# Designing a minibinder for the endoribonuclease YbeY

The target is endoribonuclease YbeY from Mycoplasmopsis pulmonis: MNIINITNKSNFRFMYKKEFLKIMDIIQEKFNFKKRISVDLLITDNKEVRENNLLYRNVDKETDVLSFPFGDPDFFDHLDFIPLGSIIISHEKIVAQALEFNHSKKREFCYLFTHSLLHLLGYDHKEEDEEKIMNQYTKEIVEKLNIYR

The starting design is an 87-residue minibinder: MESAFVRFAERVFEALRERLRKKDDREKIAQYAINFLLYFLRQLAERGDDEDVERVREILEEAADLIEKYSDDPSVLNVVRVLRRRR

Here is the predicted structure of the unmutated complex.
Amino acid sequence: MNIINITNKSNFRFMYKKEFLKIMDIIQEKFNFKKRISVDLLITDNKEVRENNLLYRNVDKETDVLSFPFGDPDFFDHLDFIPLGSIIISHEKIVAQALEFNHSKKREFCYLFTHSLLHLLGYDHKEEDEEKIMNQYTKEIVEKLNIYR
Amino acid sequence: MESAFVRFAERVFEALRERLRKKDDREKIAQYAINFLLYFLRQLAERGDDEDVERVREILEEAADLIEKYSDDPSVLNVVRVLRRRR
Repeated sequence: MNIINITNKSNFRFMYKKEFLKIMDIIQEKFNFKKRISVDLLITDNKEVRENNLLYRNVDKETDVLSFPFGDPDFFDHLDFIPLGSIIISHEKIVAQALEFNHSKKREFCYLFTHSLLHLLGYDHKEEDEEKIMNQYTKEIVEKLNIYR
Repeated sequence: MESAFVRFAERVFEALRERLRKKDDREKIAQYAINFLLYFLRQLAERGDDEDVERVREILEEAADLIEKYSDDPSVLNVVRVLRRRR
């Protein structure tokens, strides 16, 4: 069973752990990981995400998610599981985006989580081909959950 | 005697240490090391003081020393300096 460690430092009622675990199962299968994968998830607010973005990325702006990969996929062959990395999410930004795009909160959280996992695997928005791949995989995975809107 | 928490920290930084000694991709590996450092500092903040916490703090000090030894990137070194103050 894949592992997600969730810390919620906010008053937001986070209700999507089961969906996030299903996304991790799909990622494990899609990328043919032979071991359990693990992710650390912090749910917090815009202020904390901005502080982390400034401190650790030297960029002073709010963003919806920060992803901190722990290594390339084969980096942990000596472990019995694969720690992909840490993800920090602003619930405020995601809720606002859900409203702006007329999506459910579930859809927006699941889309963002999927996208963040791909980033932990080494996909990067800076390359046009990788951005297209990330968007395609994200859409496919969210559709497998039957989360359309 | 080692708990799973201490064992995870030790095995991850052992792998990072081995990769940092090689010349290839040192700055990339140093960034991975910072990401693990950030993770463990957050985990330590959620725990009380005990033998496991103290041992992990020692591992994080060793990781910070290795990053400073092998990285030439001022932004990486600045993050390490900030993280040492937050221990």

All the structures and binding effects described here are computer predictions, not measurements made at the bench.

## Helix 2 and the target's D40 and F70

The first design makes the change Y39→K and comes out far behind the template in the prediction. The template is the best design so far, for now the starting sequence. Its Y39, on helix 2, rests against the target's D40 and F70, whereas the lysine version cannot be placed on the target with confidence. A positive charge looks like a natural partner for aspartate, but a thin, flexible chain probably makes a poor substitute for a ring beside F70.

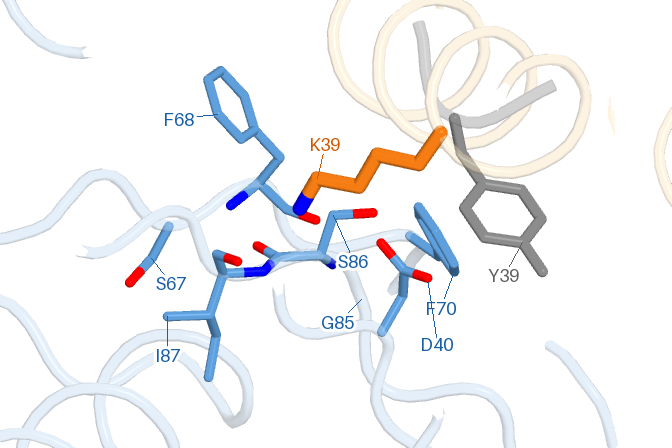
Y39→K laid onto the template's pose near the target's D40, F70 and S86, with the old side chain gray, the new one orange and target residues blue. Here and below, any dashes link polar atoms that lie close in one sampled model; the text goes by what most predictions agree on, which may be fewer bonds.

Y39→R also lands far behind, again without a reliable binding pose. Arginine offers a flat charged tip and more ways to hydrogen bond, yet fares no better. This spot seems to value an aromatic ring over a charge complementary to the target's D40.

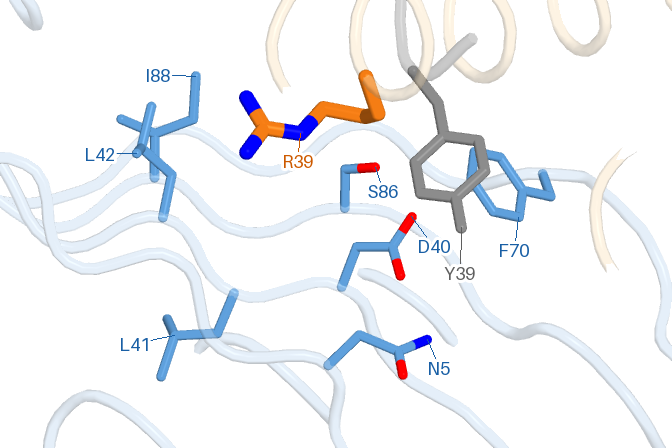
Y39→R among the target's D40, L42, F70 and S86.

Combining R19→L, I29→V, Y39→H and A45→L puts the design far behind in the prediction. The binder's H39 stays against the target's D40 and F70 and hydrogen bonds to D40. Its L19 still meets the target's F75, but the shorter V29 no longer does, and L45 makes no lasting contact. The binder's R11 also loses its hydrogen bonds to the target's H78. No single change can be blamed.

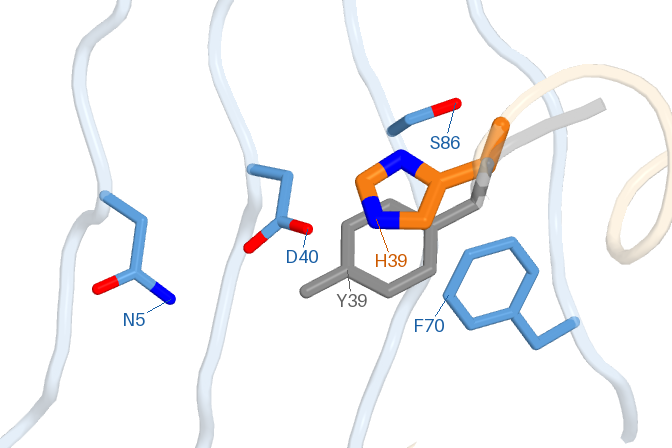
Y39→H beside the target's D40, F70 and S86.

## The helices along the target's 70s and early 80s

With F8→W, R11→E, I29→V and R86→M, the design comes out behind. On helix 1, W8 keeps the old phenylalanine's contacts with the target's F81 and P83 and adds L79. However, E11 only grazes the target's H78 and L79, where arginine was hydrogen bonded to the H78 backbone. The binder's V29 lets go of the target's F75, and M86 gives up a hydrogen bond to the target's Y56. These losses may outweigh anything the larger ring offers.

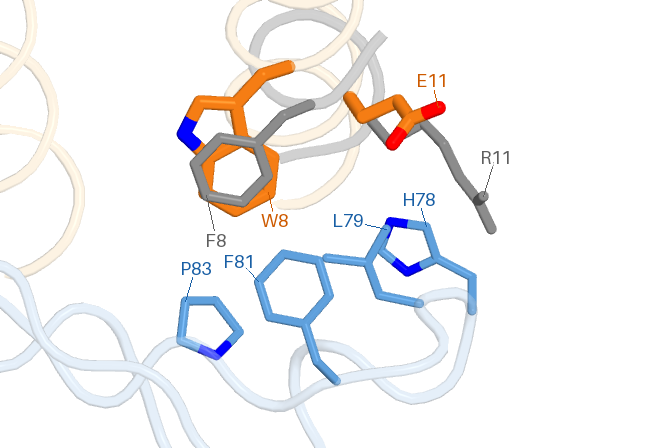
F8→W and R11→E near the target's H78, L79, F81 and P83.

The prediction places I29→M, F36→D, L38→I and V82→P far behind the template. No dependable pose emerges. The original residues all make hydrophobic contacts: I29 with the target's F75, F36 with its F70 and F76, L38 with its Y56 and F68, and V82 with its L55. A charge among aromatic rings and a proline within helix 4 are both plausible culprits.

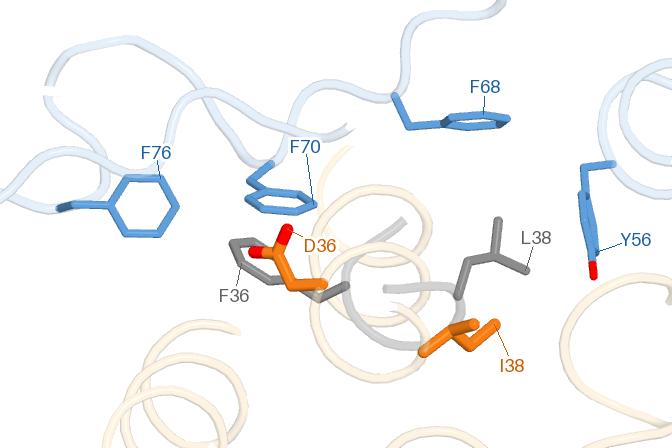
F36→D and L38→I laid onto the template's pose, with the target's Y56, F68, F70 and F76.

K28→H, on its own, comes out behind. The binder's lysine forms a salt bridge with the target's D72, while histidine, shorter and mostly uncharged, finds no steady partner. The binder's Y32 loses its hydrogen bond to D72 as well, suggesting that the lysine helps organize this polar corner.

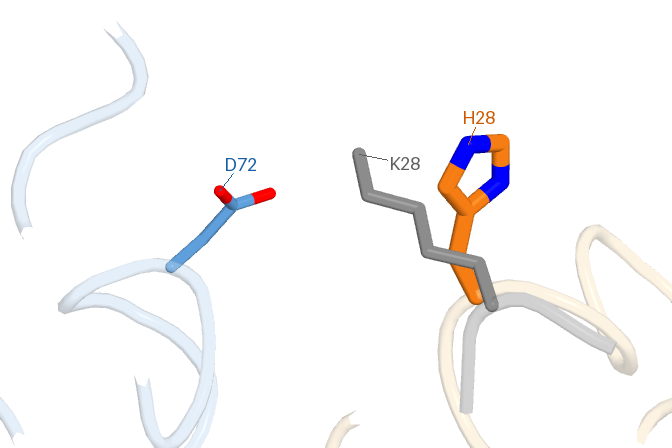
K28→H next to the target's D72.

A design carrying F8→N, R11→K, A15→L and L38→A trails the template. The binder's N8 retains the target's F81 but not P83, and K11 trades the H78 hydrogen bonds for a salt bridge with the target's D80. L15 settles onto the target's F75, while A38 loses the target's F68 and hardly reaches Y56. The new contacts apparently fail to repay what is given up.

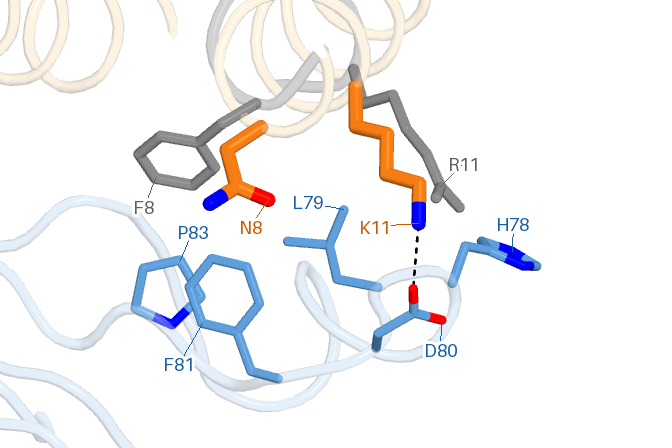
R11→K and F8→N with the target's H78, L79, D80, F81 and P83.

V12→M leaves the design behind in the prediction. The binder's valine has no steady target contact, and methionine does reach the target's F70 and F76. But the pose shifts: the binder's R11 loses its hydrogen bonds to the target's H78, and its L16 leaves the target's F75. The long side chain may need more room than this pocket has.

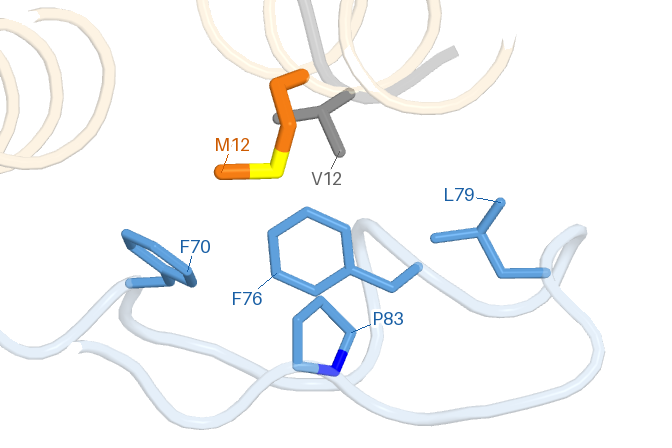
V12→M near the target's F70, F76, L79 and P83.

## Helix 2, from the target's strands to its loop

Reversing a charge with R42→D sends the design far behind. The binder's arginine makes a salt bridge with the target's D40, whereas aspartate merely brushes the target's N52. Losing that attraction and bringing like charges near each other probably explains the drop.

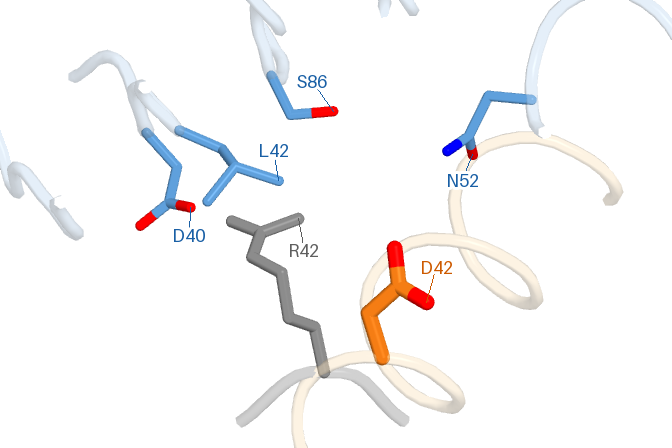
R42→D with the target's D40, L42, N52 and S86.

Y39→H, this time alone, comes out behind. Histidine preserves the contacts with the target's D40 and F70 and hydrogen bonds to its D40 and S86, but the binder's F36 comes away from the target's F70 and F76. The setback is smaller than with lysine or arginine, consistent with a preference for a ring here.

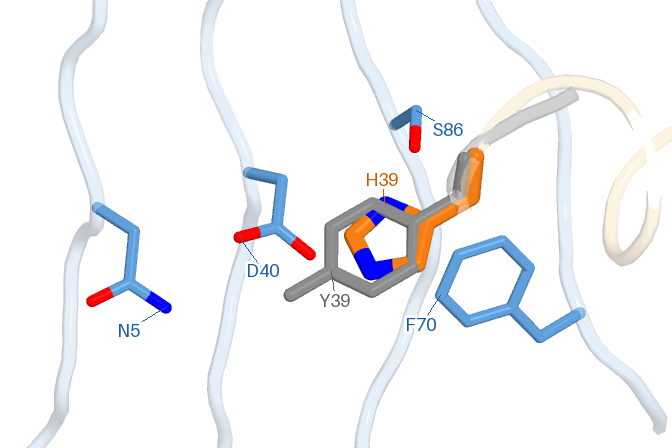
Y39→H alongside the target's D40, F70 and S86.

Together, F8→G, K28→N, F36→D and L38→V fall behind the template. The binder's G8 abandons the target's F81 and P83, N28 loses the salt bridge to the target's D72, and V38 has no stable contact. The binder's D36 stays by the target's F76 and hydrogen bonds to the G71 backbone. The pose moves and helix 1 finds new contacts, which seem insufficient to replace the lost hydrophobic surface and charge pair.

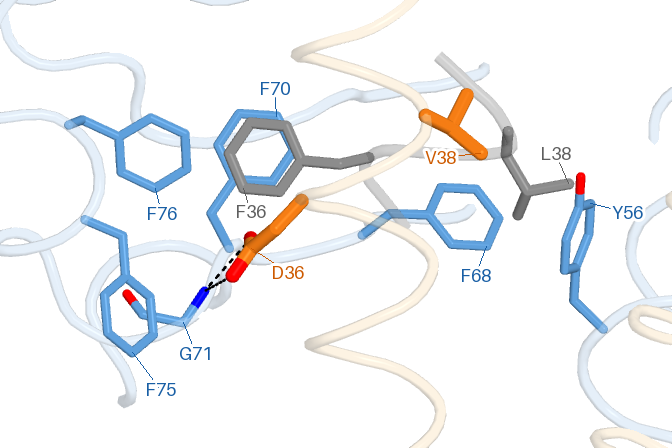
F36→D and L38→V with the target's Y56, F68, F70, G71 and F76.

For F8→Y, V12→A, Y32→F and N35→D, the prediction comes out far behind, with no trustworthy pose. In the template, Y32 lies along the target's P69 to D72 and hydrogen bonds to D72, while N35 bonds to the target's P69 backbone. Phenylalanine lacks the hydroxyl, and aspartate lacks asparagine's hydrogen bond donor. Either could matter, as could the helix 1 changes.

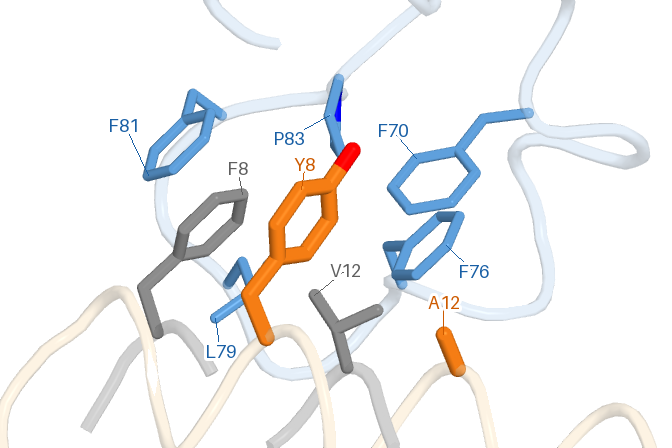
F8→Y and V12→A near the target's F70, F76, F81 and P83.

R11→N, K28→H, N35→E and L83→M likewise end up far behind, and the binder's placement is uncertain. These changes disturb its polar links to the target's H78, D72 and P69, along with L83's contact with the target's Y56. K28→H is already unfavorable alone, and the others presumably add to the damage.

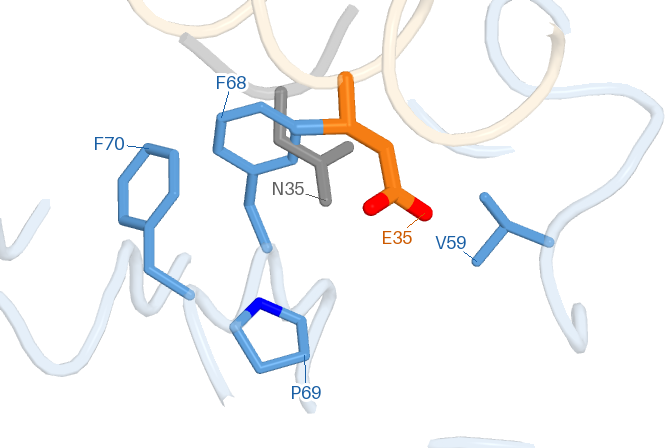
N35→E beside the target's V59, F68, P69 and F70.

## The patch around the target's F68 and the neighboring loop

L38→F comes out ahead in the prediction. Leucine touches the target's Y56 and F68, and phenylalanine keeps both while extending to its N52 and I88. The broader ring appears to fill this largely hydrophobic patch more completely. Elsewhere, the binder's A15 settles against the target's F75 and F76, while its F36 loses the target's F70 and F76. This design becomes the template, carrying F38 forward.

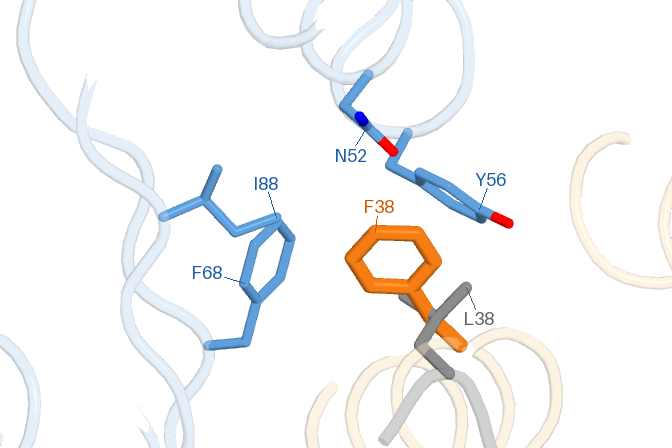
L38→F among the target's N52, Y56, F68 and I88.

Against this new template, R11→F, A15→I, Y32→V and Y39→L come out far behind. The model finds no convincing pose. The binder gives up the arginine that bonds to the target's H78 and the tyrosines that now bond to its D72 and D40. Purely hydrophobic replacements cannot reproduce those side-chain hydrogen bonds, though the individual costs are unknown.

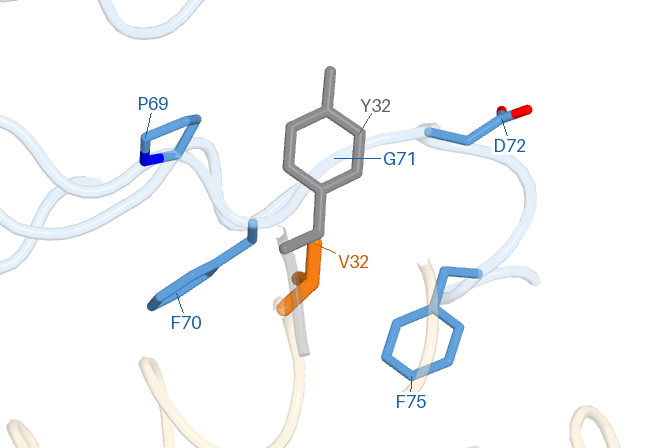
Y32→V with the target's P69, F70, G71, D72 and F75.

F38→N drops behind in the prediction. Asparagine hydrogen bonds to the target's Y56 but loses the ring's contacts with its N52, F68 and I88. The binder's Y39 also loses its hydrogen bond to the target's D40. Covering this patch seems to be worth more than a polar link to its edge.

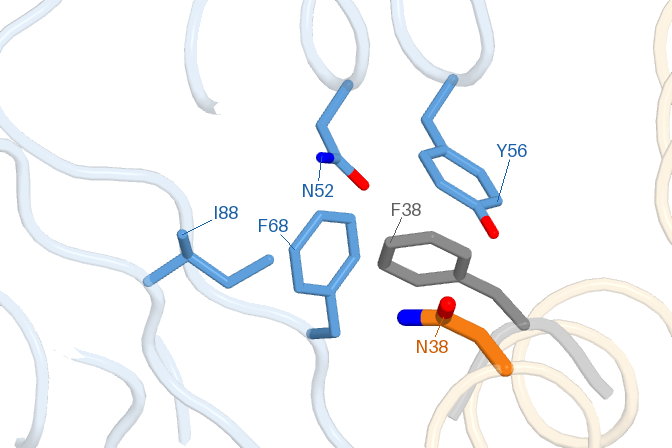
F38→N near the target's N52, Y56, F68 and I88.

## Helices 1 and 2 around the target's F70, F75 and F76

A15→V comes out about level with the template and is not carried forward. Valine touches the target's F75 and F76 just as alanine does. The binder's R42 gains a contact with the target's L42, while its L16 leaves the target's F75 and R11 loses a backbone hydrogen bond to H78. The extra bulk seems tolerated but unrewarded.

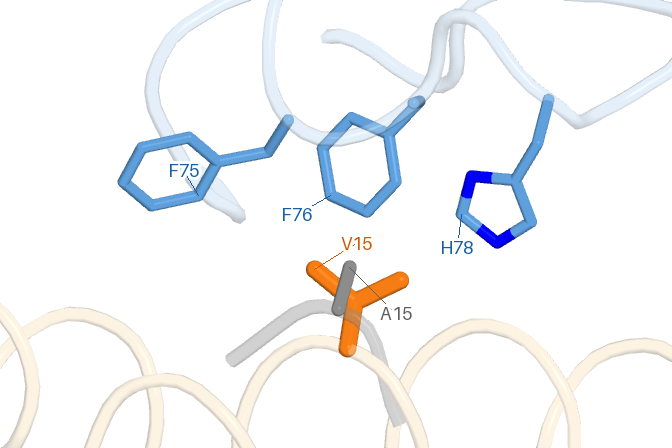
A15→V beside the target's F75, F76 and H78.

The set R11→P, V12→I, R19→K and Y32→L falls far behind. The binder's I12 and K19 preserve contacts with the target's F76 and F75, respectively. But P11 cannot hydrogen bond to the target's H78 as arginine did, and may distort helix 1. L32 keeps only the target's F70 and G71, and the binder's K28 loses its salt bridge to the target's D72. Positions 11 and 32 are the likeliest sources of trouble.

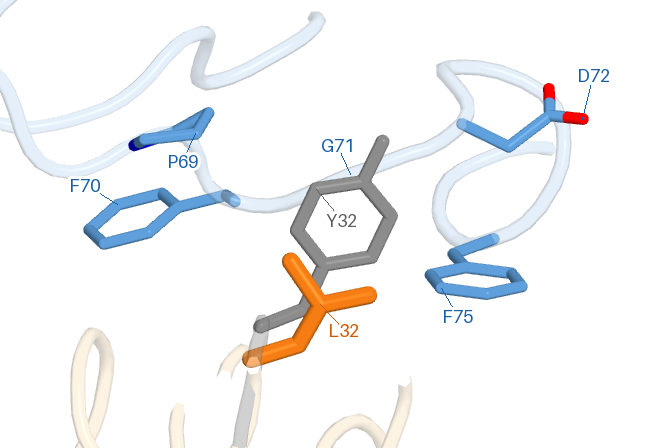
Y32→L along the target's P69, F70, G71, D72 and F75.

V12→I, Y39→H, Q43→K and G48→D together come out ahead in the prediction, and all are kept. The binder's V12 by now touches the target's F76, and I12 extends that to F70 and P83. The binder's K43 adds a salt bridge to the target's D40, which glutamine did not contact. H39 stays against the target's D40, F70 and S86 without tyrosine's hydrogen bond, and the binder's D48, in a loop, has no steady contact. Fuller packing and the new charge pair are plausible reasons, but no change is isolated, and Y39→H alone was unfavorable in the starting design.

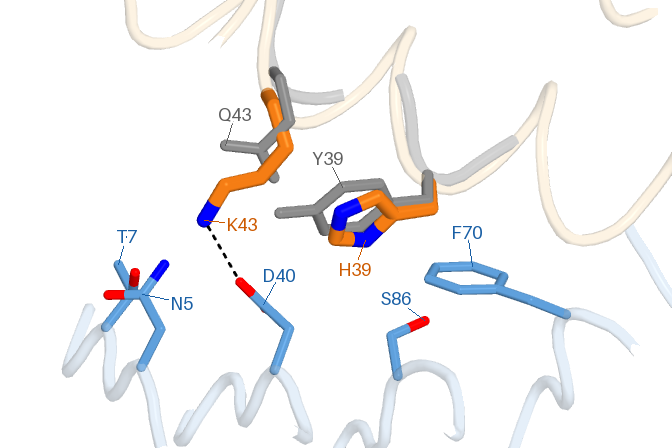
Y39→H and Q43→K with the target's N5, T7, D40, F70 and S86.

## The whole interface

That design is the best overall. It comes out ahead of the start with a confidently predicted interface, and carries V12→I, L38→F, Y39→H, Q43→K and G48→D.

Its sequence is: MESAFVRFAERIFEALRERLRKKDDREKIAQYAINFLFHFLRKLAERDDDEDVERVREILEEAADLIEKYSDDPSVLNVVRVLRRRR

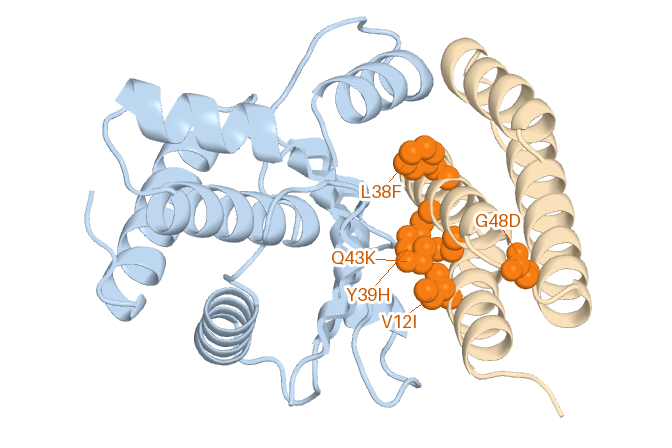
The final complex, with the target pale blue, the binder pale orange and side chains that differ from the start as orange spheres.

The predictions favor a binder that covers this target's exposed aromatic residues with well-fitted hydrophobic side chains. The clearest case is phenylalanine at binder position 38, against the target's N52, F68 and I88. On helix 1, F8 meets the target's F81 and P83, isoleucine fits at 12, and alanine or valine suffices at 15. The binder's L16, R19 and I29 gather around the target's F75, while V82 and R86 on helix 4 rest on its L55.

Around that packing, they favor positive charges facing the target's aspartates: the binder's K28 for D72, and R42, perhaps helped by K43, for D40. Position 39 does best with a ring, either tyrosine or, in the final combination, histidine. The binder's R11, Y32 and N35 hydrogen bond to the target's H78, D72 and P69 and look worth keeping, although they were only changed in groups.

The predictions argue against lysine or arginine at binder position 39, aspartate at 42, histidine at 28, methionine at 12 and a small polar residue at 38. Prolines within the helices also appear only in designs that fall far behind.